# Designing a minibinder for a Micromonospora TIR domain

The surface covered by the binder consists of a helical face of the target, its neighbouring loops and a short second helix, with charged side chains scattered among hydrophobic ones. The target is a TIR domain-containing protein from Micromonospora, and the minibinder has 86 residues.

Target sequence: MAEETLWEDESAPVFFLSYAHKKNQVAAPRDTNQKVFQLFVDLSDHVVELLGLGPGRTAGFMDRMLDGGQVWTDDLAFAAGHCQVFIPLISTHYLNSAWCAREWDAFTRRQILTRPGADPSAGETPVIPVNWSLVERRQLPAAVSRRQMFTPTRLPPEIAPQYHEEGIYGLLSLGDTGKAAYDAVVWRLAQRIARAYRTHWVRAQVPTDVRQLRTTFEEGGHDVV

Starting binder: MDARRRFRNKQQFIDYVRDNRDEFDAVMDRAIAILEEEGVPPEEWRLNVAFVMSEHNLQPGPLAGLNYAEISIAFEIYMEAKRAAR

The predicted pose of the binder on its target:
């Protein structure tokens, strides 16, 4: 039975992009919301290529409804409960969002195993927090700060510090000036997603009642009994 | 038991778009006309059509409840058909 327990639903997205919605719902500028969607599209295109995903499988999930509503839909529940990699876009707004905490809790309560034959580095997990906009380490809740934040490697030496200072949001805000760094960082992030997928398996667990999920990052999930 | 996803997989969504093609095409035509009026170049349309649809409330029946990623897929279907039909 051990090998059979590594089943996954091939219709599920590989990654879940978790981000803070601009909740003032009314006048969220197109530019702000477009930056998250641009990242989502770029990551999705790369992950399809890196994993050779077939036409029946989508690379990622991003919760952005056409009507602007923020509702715990059946699609969101399925994606959170079946995805194999979780990508939280860390910012002050993200950390203050009860919705994002629910998404985080839904994923991090799932059982995570190393795949047979894989040898991931210490601290490697399928939870890959990304610097969307800089939050100082001392201001991160323990649930976040104890995890390995995404740090791009094997790039020109100026890029990782620029990513650290600006975040993905900042690189996109710099327009042409930030584009080379953005493209390089996103490629490395896609590789990190593909690596997590190949080295880990996350057991499906769809939340049955969203009201039972945590709404803060204070306790890092369900380990508090 | 299981919450019911509207679409079981990507292929089922593609089939849904094709089954509702006239309505999807009509909304895409309107969204692209707005983007052209704003001066948005064609290579940027993929990233912008869902925002235009949201801003201008272009969400008739079959598009109701779709997310931005689904609109991006529908856009690709639309553009493929446009290129084929010259």
């Amino acid at each position: 039975m051990a090998e059979e327990t590594l089943w996954e639903d091939e219709s599920a997205p590989v990654f879940f992009l978790s981000y803070a919605h601009k909740k003032n719902q009314v006048a969220a500028p197109r530019d702000t919301n477009q930056k998250v969607f641009q990242l989502f599209v770029d990551l999705s295109d790369h992950v399809v290529e890196l994993l050779g995903l077939g036409p029946g499988r989508t690379a990622g999930f991003m919760d952005r409804m056409l009507d602007g509503g923020q509702v715990w839909t059946d699609d969101l529940a399925f994606a959170a409960g079946h995805c194999q990699v979780f990508i939280p876009l860390i910012s002050t707004h993200y950390l203050n969002s009860a919705w994002c905490a629910r998404e985080w809790d839904a994923f991090t309560r799932r059982q995570i195993l190393t795949r047979p034959g894989a040898d991931p580095s210490a601290g490697e997990t399928p939870v890959i927090p990304v610097n969307w906009s800089l939050v100082e380490r001392r201001q991160l809740p323990a649930a976040v700060s104890r995890r390995q934040m995404f740090t791009p490697t094997r790039l020109p030496p100026e890029i990782a510090p620029q990513y650290h200072e600006e975040g993905i949001y900042g690189l996109l805000s710099l327009g042409d000036t930030g584009k080379a760094a953005y493209d390089a960082v996103v490629w490395r992030l896609a590789q990190r997603i593909a690596r997590a997928y190949r080295t880990h398996w996350v057991r499906a667990q769809v939340p049955t009642d969203v009201r039972q999920l945590r709404t803060t990052f204070e306790e890092g999930g369900h380990d508090v009994v | 038991m299981d919450a019911r996803r509207r679409f079981r997989n990507k292929q089922q969504f593609i089939d849904y778009v094709r089954d509702n093609r006239d309505e999807f095409d009509a909304v895409m035509d309107r969204a692209i006309a707005i983007l052209e009026e704003e001066g948005v170049p064609p290579e940027e349309w993929r990233l912008n059509v869902a925002f235009v649809m949201s801003e201008h409330n272009l969400q008739p029946g079959p598009l109701a409840g779709l997310n931005y990623a689904e609109i991006s897929i529908a856009f690709e279907i639309y553009m493929e058909a446009k290129r084929a039909a010259r």

All structures and binding effects here are computed estimates that experiments would need to confirm. Each round makes changes to the binder and compares the variant with the current lead, initially the starting design.

## The binder's first two helices and nearby loops

Round 1. What happens with K10A in helix 1 and L66R in the loop before helix 3?

Result: The variant ranks far lower. In the lead, binder K10 rests against target T58, and binder L66 forms a backbone hydrogen bond with the target's own L66. The variant has no reliable placement, so neither change can be singled out.

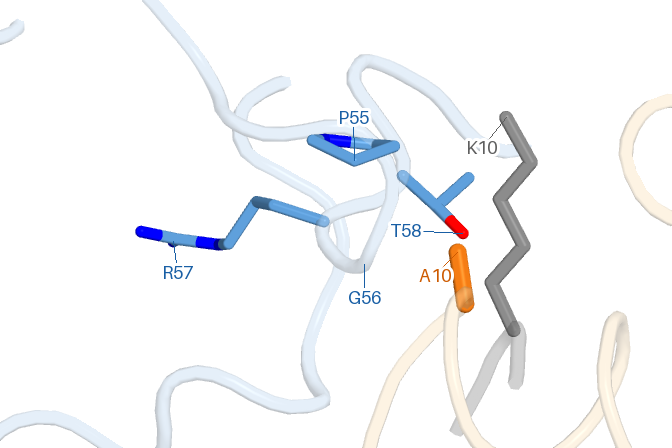
K10A near target P55, G56, R57 and T58, with the old side chain gray, the new one orange and target residues blue. Each close-up shows one of several predicted models, with close polar atoms joined by dashes; the text follows the consensus of the predictions, so the two can differ.

Round 2. How do L47D and S54R in helix 2 fare with the loop change Q59V?

Result: Predicted binding is much weaker, and the binding position becomes uncertain. Binder L47 originally lies against target F37, Q38 and V41, a largely hydrophobic patch that probably suits aspartate poorly. Binder S54 and Q59 both contact target L66 in the lead, so their replacement may also matter.

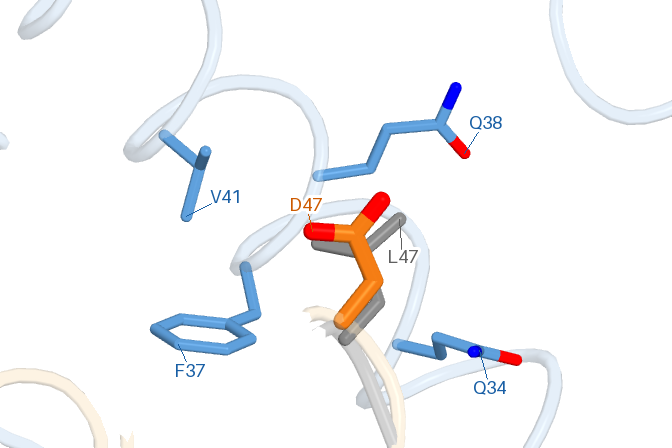
L47D overlaid on the lead's pose, beside target Q34, F37, Q38 and V41.

Round 3. What follows from Q11Y in helix 1, plus F51P and S54E in helix 2?

Result: The variant ranks higher and becomes the current lead. Binder Y11 lays its ring against target P55 and G56, where glutamine had no steady contact. Binder E54 trades a hydrogen bond to the target L66 backbone for one to target N33, a salt bridge with R64 and packing on L66. Proline keeps only the phenylalanine's contact with target R30. The added ring and charge pair plausibly help, but their effects are not separated.

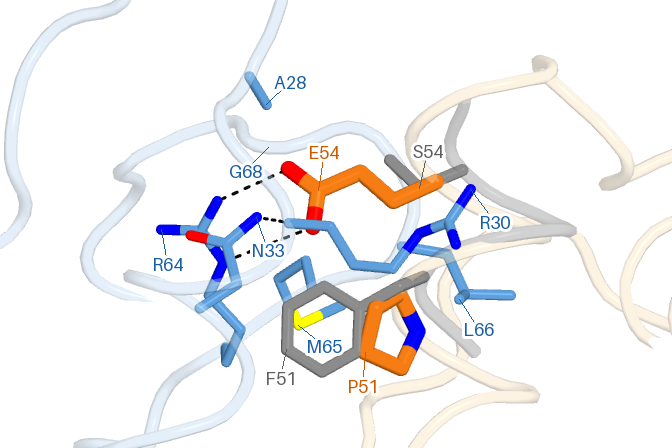
F51P and S54E among target R30, N33, R64, M65 and L66.

Round 4. What is the effect of R6Y in the N-terminal loop together with Y11F?

Result: The modelled interaction gets weaker. Binder F11 still covers target P55 and G56, and Y6 leans on target D75, which arginine only grazed. However, binder R5 loses its contacts with target S11, D75 and F78, a possible cause of the decline.

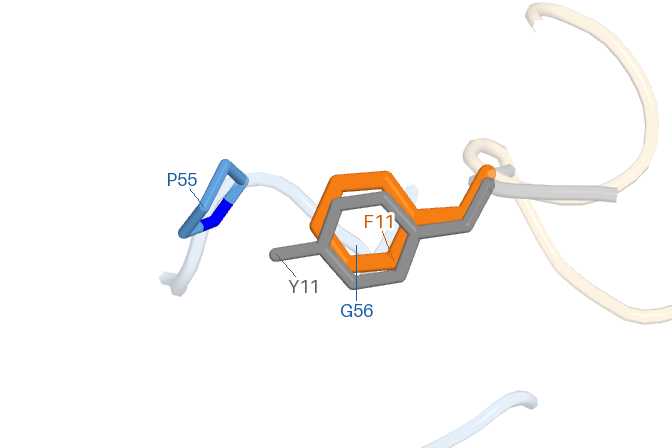
Y11F beside target P55 and G56.

Round 5. How does the design respond to K10L, Y11W and, in helix 2, E55M?

Result: It ranks far lower, with no dependable pose. In the lead, binder K10 and Y11 cover target P55, G56 and T58, while binder E55 pairs with target R30. Methionine cannot form that salt bridge, though any of the changes could contribute.

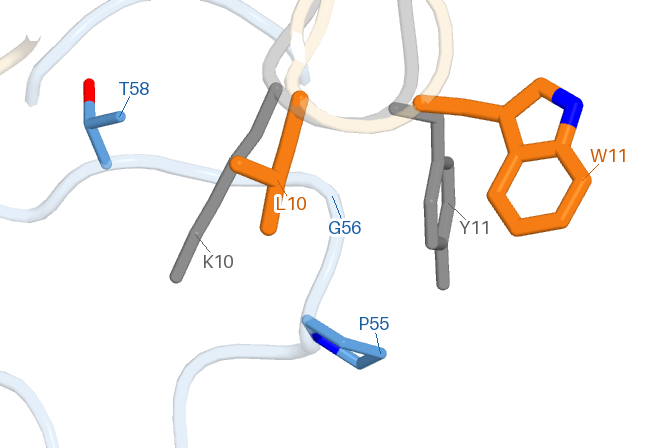
K10L and Y11W overlaid on the lead's pose, near target P55, G56 and T58.

Round 6. What about K10L with V52R in helix 2 and L66F?

Result: Predicted binding is much weaker. Binder L10 contacts target G56 but no longer T58, and F66 preserves the backbone bond to target L66. Arginine replaces a neutral valine against target R30, bringing positive charges together, and binder P51 loses its contact there. Repulsion is a plausible contributor.

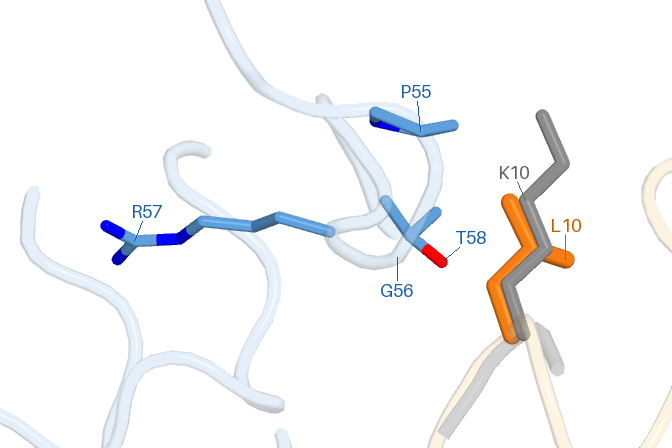
K10L beside target P55, G56, R57 and T58.

Round 7. Where do R5L, E38P in helix 1 and N48R in helix 2 leave the design?

Result: It ranks far below the lead and cannot be placed reliably. Leucine cannot make binder R5's side-chain hydrogen bonds, and proline removes the charge that pairs binder E38 with target R30. Binder N48 only skims target R30 and Q34, but arginine there might add repulsion.

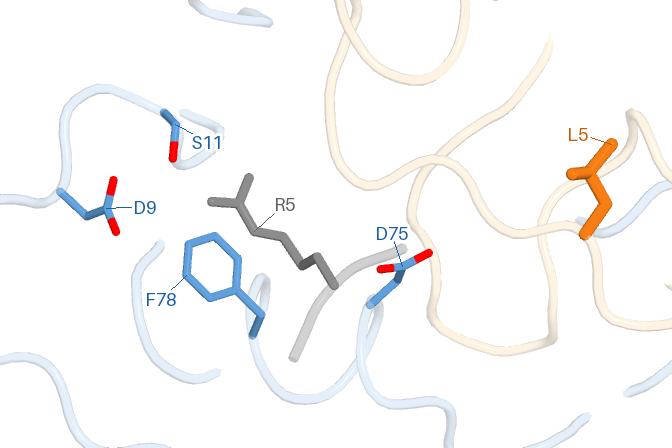
R5L overlaid on the lead's pose, near target D9, S11, D75 and F78.

## Around target R30, Q34 and R64

Round 8. What comes of combining E38W and Q59D?

Result: The modelled interaction gets much weaker. Tryptophan hardly reaches target R30, so binder E38's salt bridge is gone. Binder D59 pairs with target R64 in place of glutamine's packing on target L66 and D67. The binder shifts, and the new charge pair apparently fails to offset the losses.

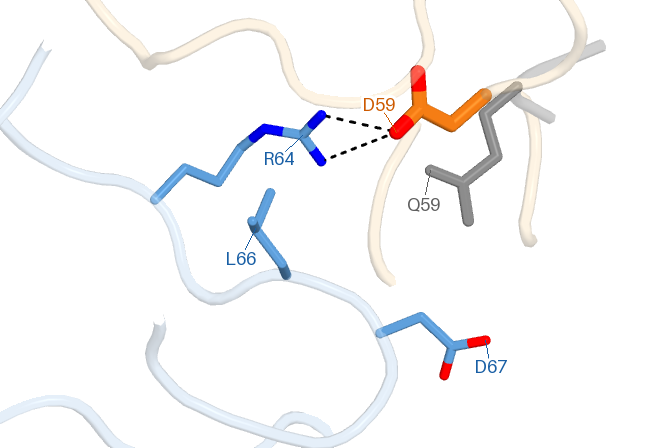
Q59D near target R64, L66 and D67.

Round 9. How do N48H and M53I, both in helix 2, compare with the lead?

Result: Predicted binding is stronger, and both changes are carried forward. Histidine sits against target Q34, which asparagine only brushed, while isoleucine gives up methionine's contact with target L66. Binder L47 gains a backbone hydrogen bond to target Q34, and binder K10 bonds to the backbone of target P55. A better fit around Q34 may explain the gain, though neither change is tested alone.

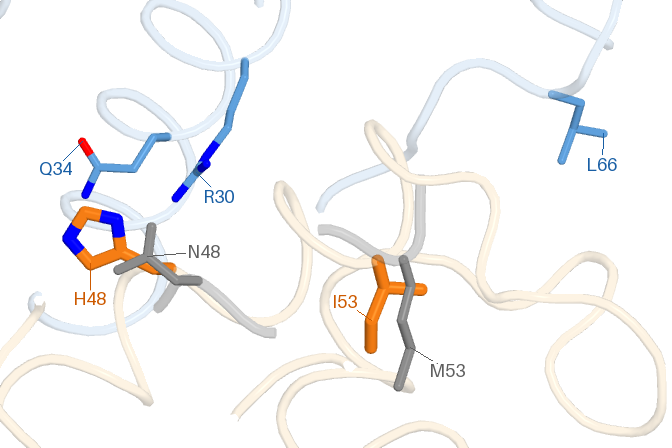
N48H and M53I with target R30, Q34 and L66.

Round 10. What happens when helix 2 receives P51W and E54L?

Result: The variant ranks far lower, with no trustworthy pose. In the current lead, binder P51 lies against target Q34 and F37, and E54 only lightly contacts target N33 and M65. Tryptophan may be too large here, although the starting design accommodates phenylalanine. Leucine also removes a negative charge near target R64.

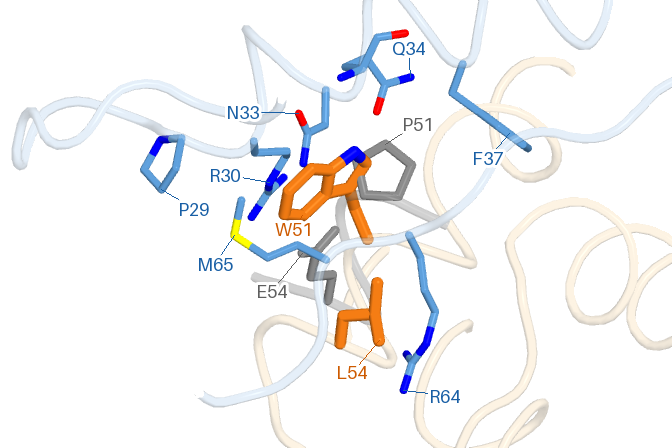
P51W and E54L near target R30, N33, Q34, F37, R64 and M65.

Round 11. What do H48W and the loop change G65Y do?

Result: Predicted binding is weaker. Binder W48 keeps histidine's contact with target Q34 and adds R30, while Y65 meets target L66 more fully than glycine did. These added contacts do not explain the decline.

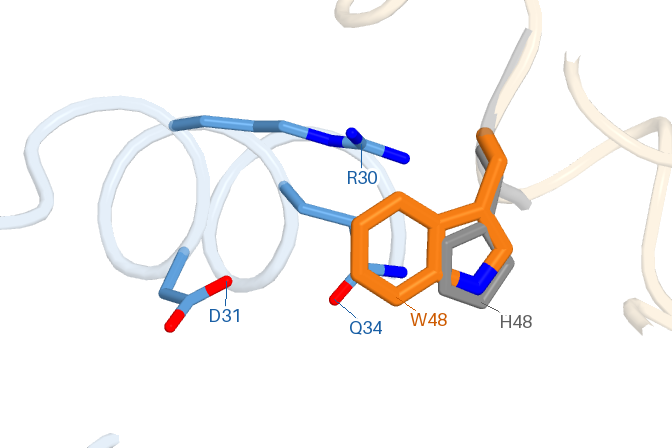
H48W beside target R30, D31 and Q34.

## The binder's N-terminal loop and helix contacts

Round 12. What does R5Y do on its own?

Result: The modelled interaction gets much weaker. Tyrosine retains packing on target F78 but loses arginine's hydrogen bond to target S11. Binder K10 also moves its hydrogen bonding from target P55 to G56. This isolated change suggests that packing is not enough at position 5, where arginine offers reach, hydrogen bonding and a positive charge near target D75.

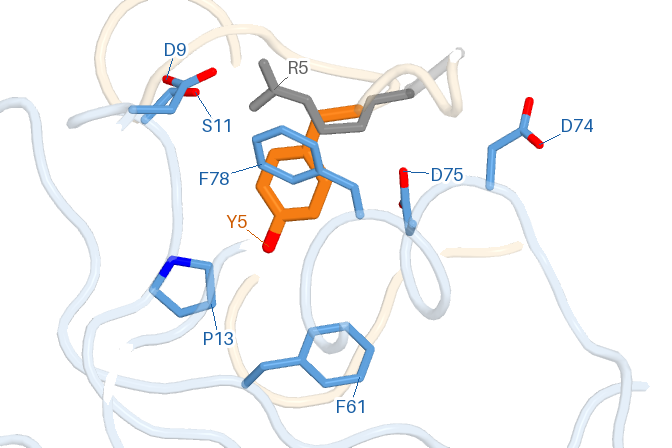
R5Y among target D9, S11, D74, D75 and F78.

Round 13. How does the reversion Y11Q fare alongside H48D?

Result: The pair ranks far lower. In this lead, binder Y11 covers target P55 and G56 and hydrogen-bonds to the G56 backbone, whereas glutamine scarcely reaches G56. Binder D48 contacts target R30 and hydrogen-bonds to Q34, but the pose shifts. Losing the tyrosine may outweigh those contacts.

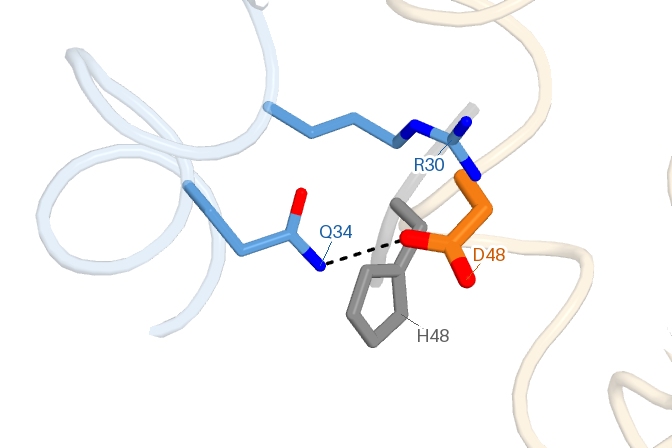
H48D beside target R30 and Q34.

Round 14. What is the outcome of A3I in the N-terminal loop, with H48N and E55W?

Result: Predicted binding is much weaker. Isoleucine touches target D74 and F78 just as alanine did, and asparagine largely loses histidine's contact with target Q34. Binder W55 lies on target P29 and R30 but cannot replace glutamate's salt bridge to R30, which is probably part of the cost.

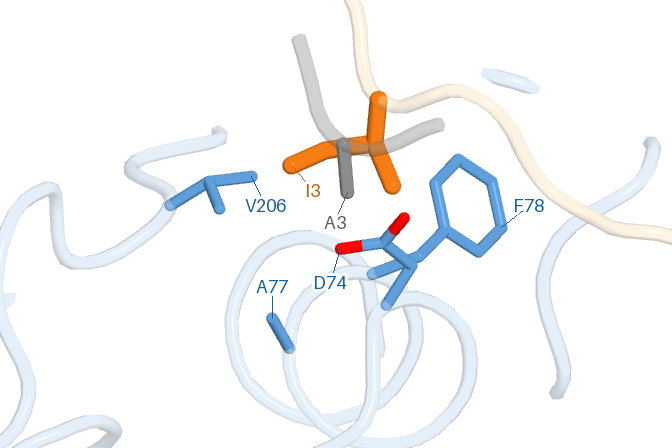
A3I near target D74, A77, F78 and V206.

Round 15. What follows from R5E, L35Q in helix 1 and L47M?

Result: The variant ranks far lower, and its placement is uncertain. Glutamate reverses the charge at binder position 5, near acidic target D75, which is probably unfavorable. In the lead, binder L35 only grazes target R30, while L47 rests on target Q38 and V41. The effects of replacing those leucines remain unresolved.

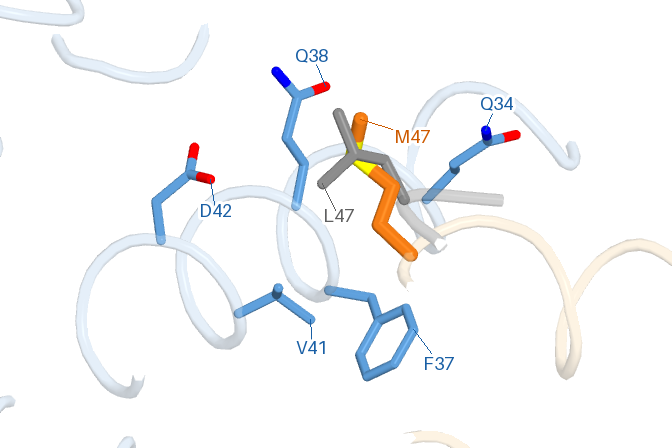
L47M near target Q34, F37, Q38, V41 and D42.

## The loop before the binder's third helix

Round 16. What does N67Y do on its own?

Result: The modelled interaction gets stronger, making this the current lead. Asparagine touches only target F61, whereas tyrosine spans target F61, D63, R64, M65 and D75 and hydrogen-bonds to T73. A broad ring with a polar tip appears to suit this mixed surface. The gain comes despite binder A50 and P51 losing contact with target F37.

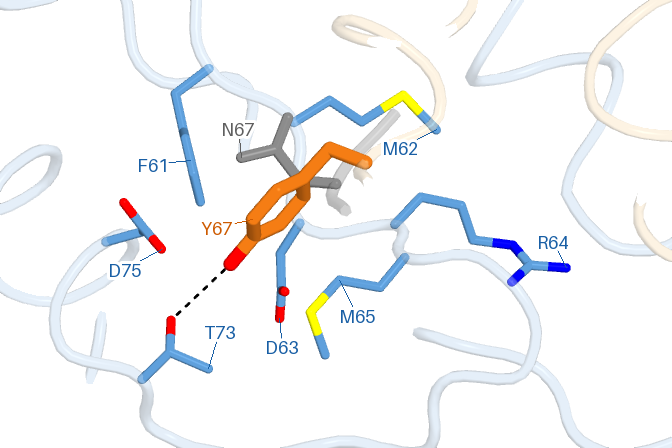
N67Y among target F61, D63, R64, M65, T73 and D75.

Round 17. How do L63M and L66D in the same loop fare?

Result: Predicted binding is much weaker, with no reliable pose. In the lead, binder L63 only brushes target L66, while binder L66 bonds to it through the backbone. Aspartate could in principle keep that bond, so these contacts do not explain the loss. The leucines may help shape the loop.

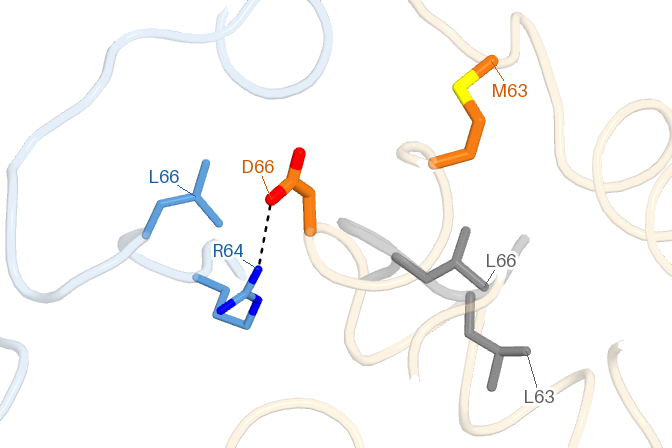
L66D and L63M near target R64 and L66.

## What the target wants from a binder

The best design comes from round 16 and carries Q11Y, N48H, F51P, M53I, S54E and N67Y. It ranks far higher than the start, and its interface is predicted with confidence.

Final binder: MDARRRFRNKYQFIDYVRDNRDEFDAVMDRAIAILEEEGVPPEEWRLHVAPVIEEHNLQPGPLAGLYYAEISIAFEIYMEAKRAAR

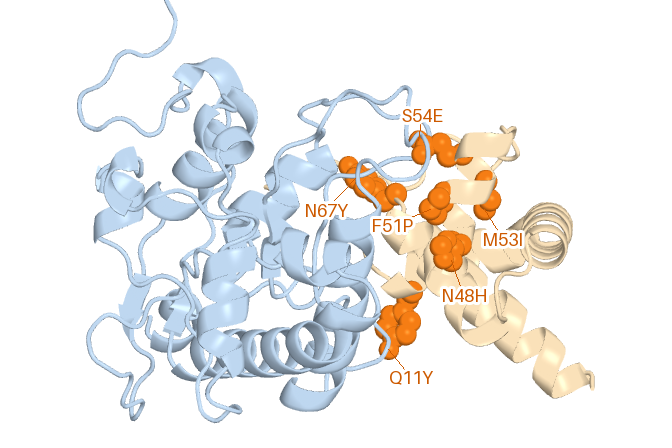
The whole final complex, with the target pale blue, the binder pale orange and side chains that differ from the start as orange spheres.

The predictions most clearly favor arginine at binder position 5, reaching target S11, D75 and F78, and tyrosine at 67, lying across the target's F61–M65 loop and bonding to T73. Both preferences rest on isolated changes.

With less direct evidence, they favor binder K10 and Y11 over target P55, G56 and T58, histidine at 48 beside target Q34, and leucine at 47 against target Q38 and V41. Glutamates suit the target's arginines, with binder E38 and E55 facing R30 and E54 facing R64. Binder L66 and Y68 supply backbone hydrogen bonds to target L66 and R64. Binder R46 pairs with target D45 throughout the comparison of starting and final designs, though neither it nor Y68 is tested.

The predictions argue against placing positive charge beside target R30, removing its acidic partners, or replacing binder leucines 47 and 66 with charged residues. Extra bulk alone is no reliable gain, as every tryptophan-containing variant ranks lower. These cautions come from combined changes, so the contribution of each remains uncertain.